Designing a minibinder against a streptococcal LytTR family regulator

A lone tryptophan sits near the N-terminus of the target, a LytTR family transcriptional regulator from Streptococcus, or possibly one domain of it. The site takes in the strand bearing this tryptophan, neighbouring strands and one face of a helix. Every structure here was computed, and each gain, loss or lack of effect is an estimate from computation, not a measurement.

Target sequence: MKWRFEQDLDQEELLITLSKQAYDQEVAALVAYLETFGQLDKLAIKVDDRIILLAQADVILVEVVADRLVVEPTSQRFELKDRLYRFKERLNVADFVQISRQTIININHLKSLEASFSGNLLAHLSKGLKTSVSRRYVKNLERTLGI

Starting binder sequence: SKEEERAKIRAAIFALIISLAEQLQKNGPDDEKLFKKLKNALNEFQKAMKKDDDLELTVKIKKKN

Backbone model:
């Protein structure tokens, strides 16, 4: 195996990448270790032939777009093949709340909520991101925020 | 088993690499003691893997001026 250490002036978050020709038992064991010790506050995502290690604190939102799962951290957007329900099971329930059928947000990245006359809310997130809180999910968000 | 013990050792070194990389990201890449520890942990991880394993591990952090 090889390792690389890289520095980038434009890199705002730590990025750890595992790359291998084929996903095998060695990589599976490393990923299983991380999932078993969820108190490490890490999230391993598979993107093409790579495994990207993210801090959950850096994830702003997770969203279904056209049968793909989009993970939006503070710097780089990732797309992967997974279901939102299964992905949600890997997230810290204290920090992540589902706000529509398609979208989960990290409440630590929530800047403000804007009411609309239709009963939906507009959530303003880090990095200028905006997303709609569906009427059916407003109560979920209120409970998580303690309001 | 012997293979289970080796897997635990690899996982422990990997966790150490993650922890040291996080500390280096927070303190800055100028921390020569942390960088030396991270480099040593990366080398120990390489030794713990099979010699011809094609795994590539990249650690990327912010560069300081």

The 65-residue binder began with two helices and a strand. Its first helix lay against target L30, Y33 and L34, and its second covered target M1, W3 and F5. Its strand ran between two target strands, making backbone hydrogen bonds to both. Each variant was built on the best design so far and compared with it.

The first variant combined F14L and I61V, and was predicted to improve binding greatly. In the first helix, F14 had rested against target L18, L30 and L34; leucine kept L30 and L34 but exchanged L18 for L53. In the strand, V61 preserved the contact with target F5 and the backbone bonds to E6 and D8, and also met Q7. Binder E4 and A7 reached target Y33, while binder E22 lost its salt bridge to target K42. Smaller hydrophobic side chains may have let the binder settle better, though neither can be credited alone. Both substitutions were kept.

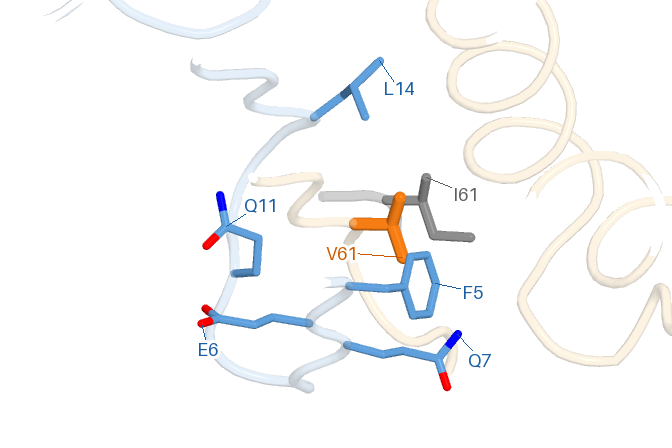
I61V beside target F5, E6, Q7, Q11 and L14, with the old side chain gray, the new one orange and target residues blue. These views use one predicted model apiece and draw its polar contacts as dashes; the text counts only contacts that most of the models share.

With L38S and F45L, both in the second helix, the binder was far less likely to bind, by the model. L38 had lain against target F5, and F45 against target M1 and L30. The variant could not be placed reliably, so its contacts are unknown. A small polar serine and a shorter leucine plausibly left these greasy surfaces poorly covered.

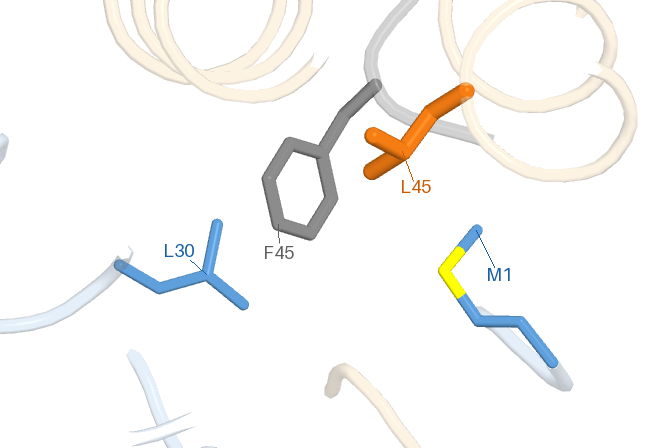
F45L with target M1 and L30.

The pairing of N43V with E56D was predicted to be very damaging. N43, in the second helix, had hydrogen-bonded to target W3, which a valine side chain cannot do. E56, in the strand, had formed a salt bridge with target R4, a reach that may be too long for aspartate. No dependable complex emerged to test either idea.

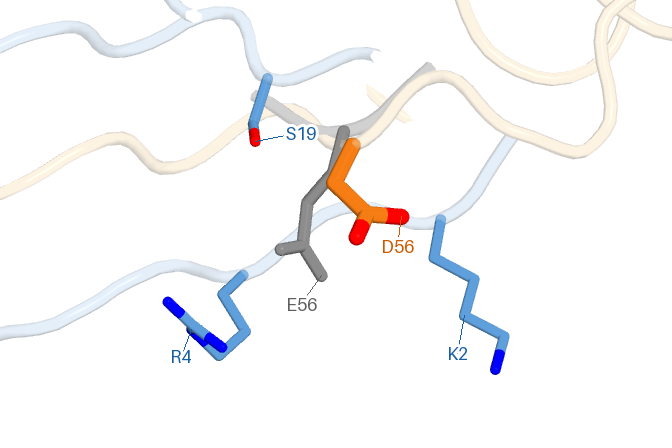
E56D with target K2, R4 and S19.

Next came K39I and D54E, which were predicted to impair binding severely. Isoleucine in the second helix still touched target W3, as lysine had. In the loop before the strand, however, D54 had made a salt bridge with target K20, and glutamate only grazed that residue. Although binder D53 picked up a bridge to K20, the result suggests that preserving a charge need not preserve its usefulness.

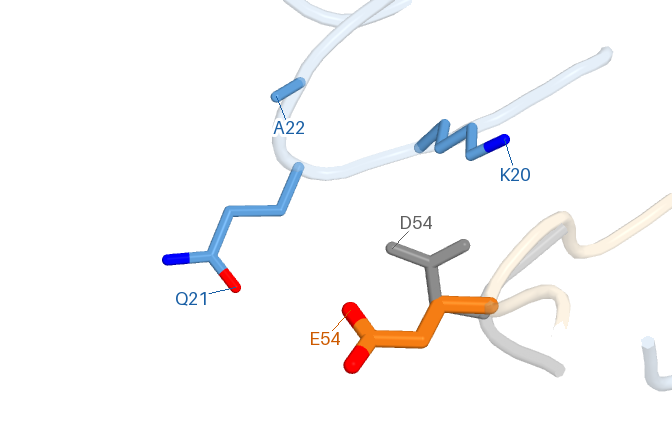
D54E with target K20, Q21 and A22.

R10H together with F35K was predicted to be strongly harmful. Position 10, in the first helix, made only glancing contact before and after. K35, in the second helix, still lay against target F5, but put a charged group where aromatic rings had met, probably a poor exchange. Elsewhere, binder E4 left target Y33 and binder L14 left target L53.

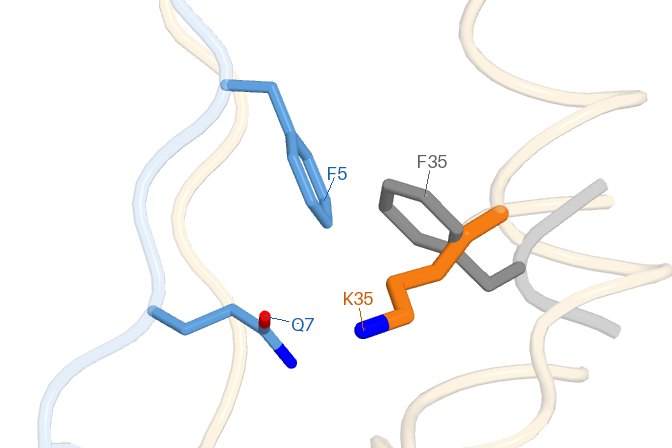
F35K with target F5 and Q7.

Substituting E4M and R10L in the first helix made binding much less likely, by the model. E4 had leaned on target Y33 and hydrogen-bonded to it; methionine lacked that polar group and met target A29 instead. Leucine at position 10, like arginine, only brushed target E26 and L30. Binder A11 and L14 lost touch with target L34 and L53, respectively, suggesting that the helix had shifted.

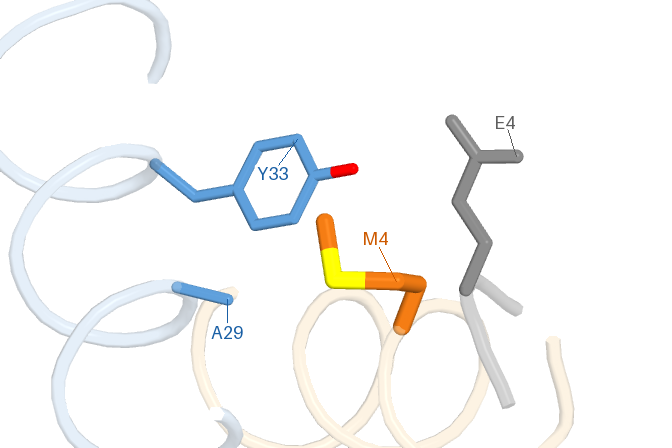
E4M with target A29 and Y33, the old binder laid onto the new pose.

In the strand, K60E and V61A were predicted to do major harm to binding. K60 had formed a salt bridge with target E6, so glutamate would bring like charges together. V61 had touched target F5 and Q7, and alanine offers less surface and favors strands less. Either could explain why the model found no trustworthy arrangement.

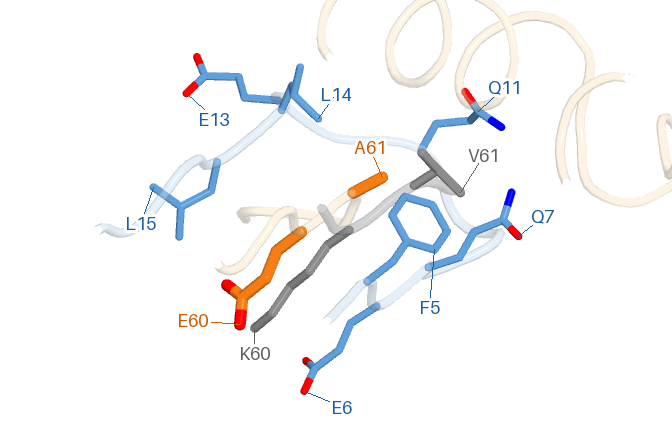
K60E and V61A with target F5, E6, Q7, Q11, E13, L14 and L15.

A variant carrying A11Y and E56D was predicted to impair binding sharply. In the first helix, A11 had fitted against target Y33 and L34. The much larger tyrosine met A29, L30 and Y33, and binder E4 and A7 lost their hold on Y33, perhaps through crowding. D56 kept the backbone bond to target S19 but lost the salt bridge to R4, as its shorter reach would suggest.

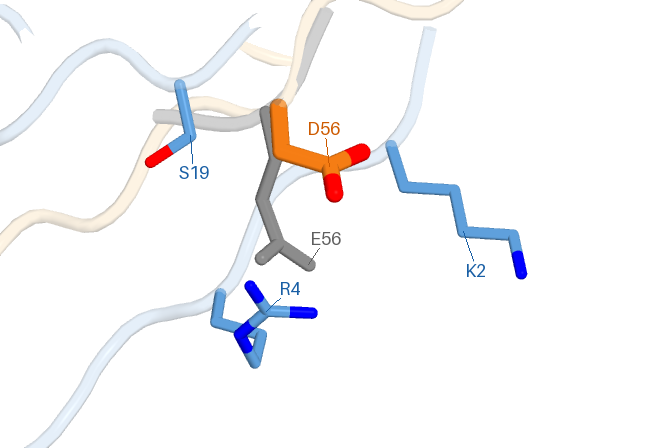
E56D with target K2, R4 and S19.

For D53E with L57V, the predicted effect was highly damaging, and no credible placement was found. Binder D53, in the loop, had scarcely met target M1. Binder L57, in the strand, had made backbone bonds to target K2 and R4 while its side chain rested on L18. Valine suits strands but may have been too short to fill that space.

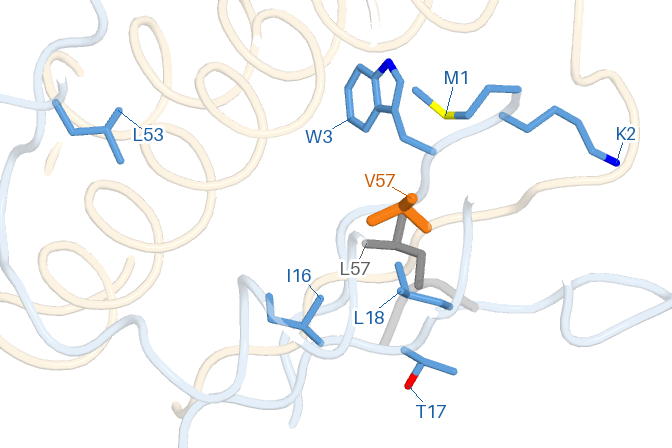
L57V with target M1, K2, W3, I16, T17, L18 and L53.

A7L and Q46D left the binder far less likely to bind, by the model. In the first helix, leucine added target L30 to alanine's contact with Y33, but binder E4 lost Y33 and binder L14 lost target L53. In the second helix, D46 retained glutamine's hydrogen bond to the target M1 backbone but no longer lay against W3. Extra bulk in one place and reduced reach in the other may both have mattered.

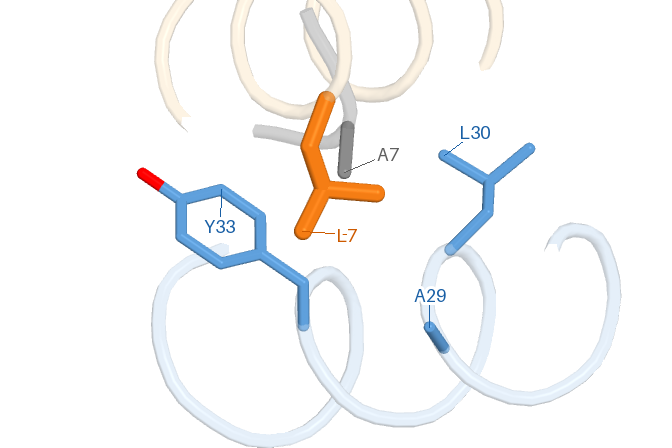
A7L with target A29, L30 and Y33.

The substitutions I18K and D54Q were predicted to be very harmful. I18, in the first helix, had nestled among target I16, L34, K42 and L53, where lysine would put a positive charge into a largely hydrophobic pocket beside another lysine. Glutamine at binder position 54 could not form the salt bridge to target K20. The complex was too uncertain to show new contacts.

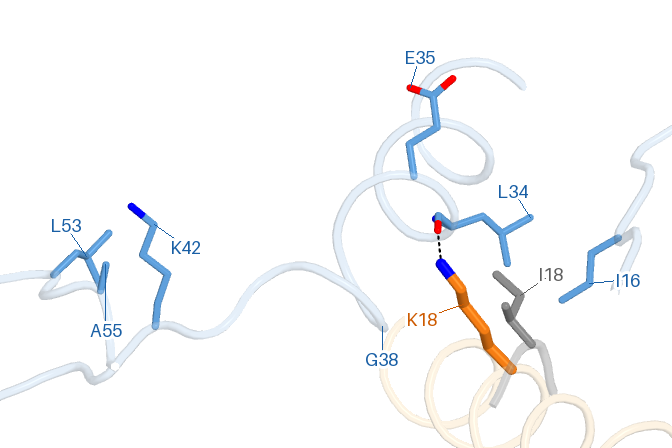
I18K with target I16, L34, E35, G38, K42, L53 and A55.

A15G with F35I was predicted to be advantageous. In the first helix, A15 had touched target K42, whereas glycine only skimmed K42 and L34. In the second, isoleucine maintained phenylalanine's contact with target F5, and nearby binder K39 and N43 gained contact with target F5 and W3, respectively. Trimming these side chains may have eased the fit, with position 35 staying hydrophobic, but their separate effects are unknown. Both substitutions joined the best design so far.

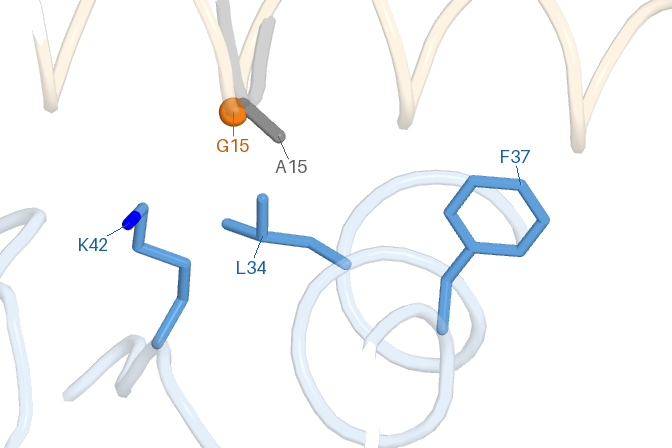
A15G with target L34, F37 and K42.

I18V and N43D were predicted to be tolerated, leaving binding about the same. Valine lost target L34 but stayed against I16, K42 and L53. Aspartate no longer lay against target W3 yet still hydrogen-bonded to it, which the earlier valine at position 43 could not have done. Each seemed to preserve the essential chemistry, but without a gain neither was kept.

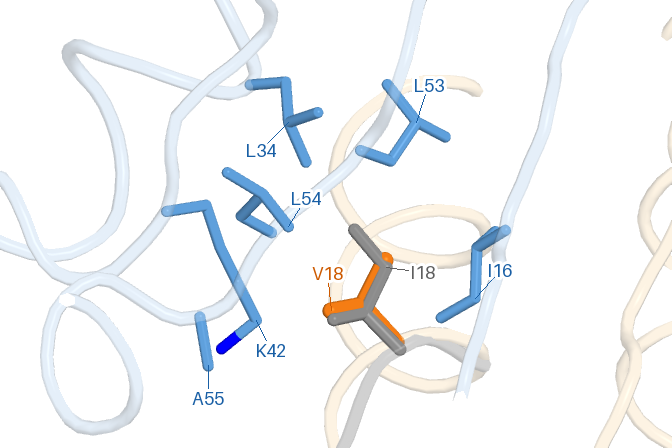
I18V with target I16, L34, K42, L53, L54 and A55.

When I18V was paired with E32K, the combination was predicted to be harmless, though no more helpful. Valine again gave up only target L34. Position 32, in the second helix, had no lasting contact with the target as either glutamate or lysine, probably explaining why a charge reversal passed unnoticed.

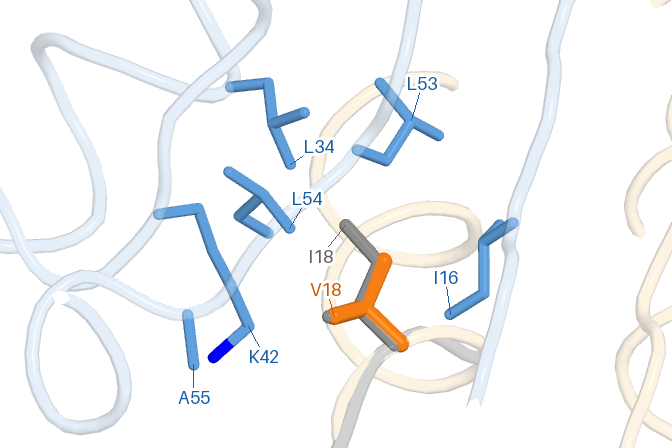
I18V with target I16, L34, K42, L53, L54 and A55.

Combining R10A with I18V left the binder about as likely to bind, by the model. Valine behaved as before, alanine brushed target L30, and binder Q25 gained a hydrogen bond to the target E12 backbone. Arginine thus appeared dispensable here. This hints that F35K and E4M drove the earlier predicted losses, although histidine and leucine at position 10 were never tested alone.

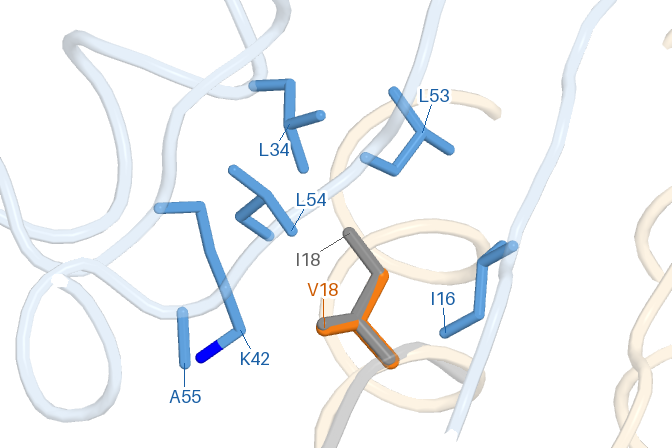
I18V with target I16, L34, K42, L53, L54 and A55.

Q25A and Q46N were predicted to impair binding heavily, and yielded no reliable complex. Q25, in the first helix, had rested on target L14, which alanine might not reach. Q46 had spanned target M1 and W3 while bonding to the M1 backbone. Asparagine, like aspartate before it, is one carbon shorter, so length may matter here.

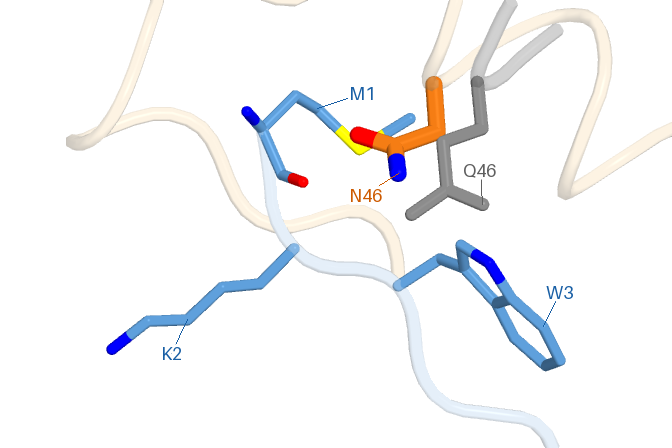
Q46N with target M1, K2 and W3.

The loop substitutions K50R and D54L were predicted to be severely damaging. Lysine at position 50 had hardly touched target M1, and arginine merely brushed M1 and E26. Leucine at position 54 lost the salt bridge and close contact with target K20. Every replacement of D54 had now fared poorly, pointing to a preference for aspartate, although each came with another substitution.

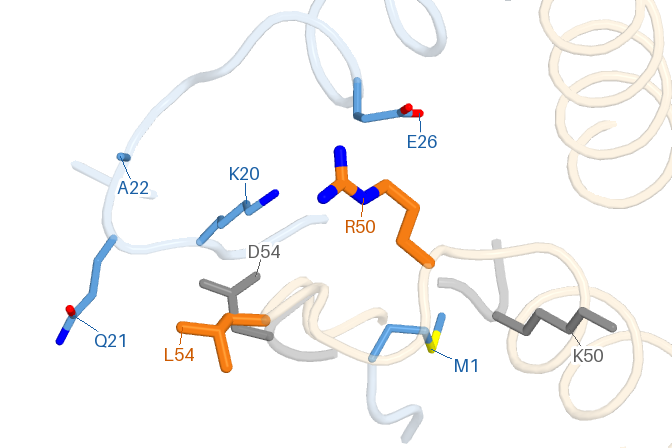
D54L and K50R with target M1, K20, Q21, A22 and E26.

The best design overall carried F14L, I61V, A15G and F35I. It was predicted to bind far better than the starting binder, with a confidently modelled interface.

Final binder sequence: SKEEERAKIRAAILGLIISLAEQLQKNGPDDEKLIKKLKNALNEFQKAMKKDDDLELTVKVKKKN

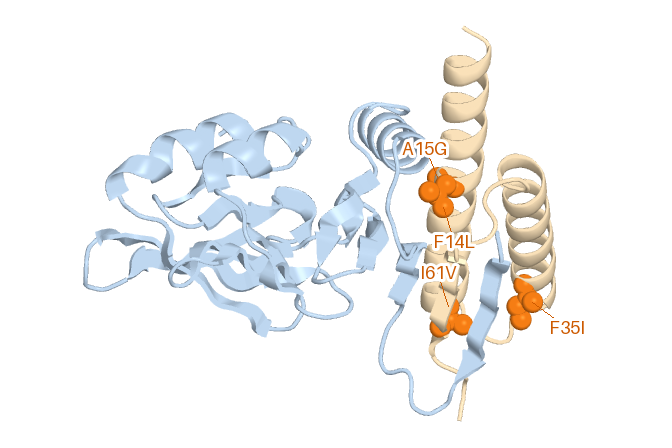
The whole final complex, with the target pale blue, the binder pale orange and side chains that differ from the start as orange spheres.

Because substitutions came in pairs, preferences at single positions remain inferences. The predictions favor a binder strand that pairs with both target strands, with leucine at position 57 against target L18 and valine at 61 against F5. Along the first helix, they favor small residues at 7, 11 and 15, leucine at 14, and isoleucine or valine at 18, facing the hydrophobic patch of target I16, L30, Y33, L34 and L53. The second helix appears to need hydrophobic residues at 35, 38 and 45 to cover target F5, M1 and L30, a hydrogen-bond acceptor at 43 for target W3, and glutamine at 46.

Around the edges, the predictions favor binder D54 facing target K20, K60 facing target E6, and glutamate at 56, although its bridge to target R4 was absent from the final model. Binder positions 10 and 32 appear more forgiving. The predictions argue against charges on the hydrophobic patches, added bulk beside target Y33, and shortening the side chains that reach target M1 and L18.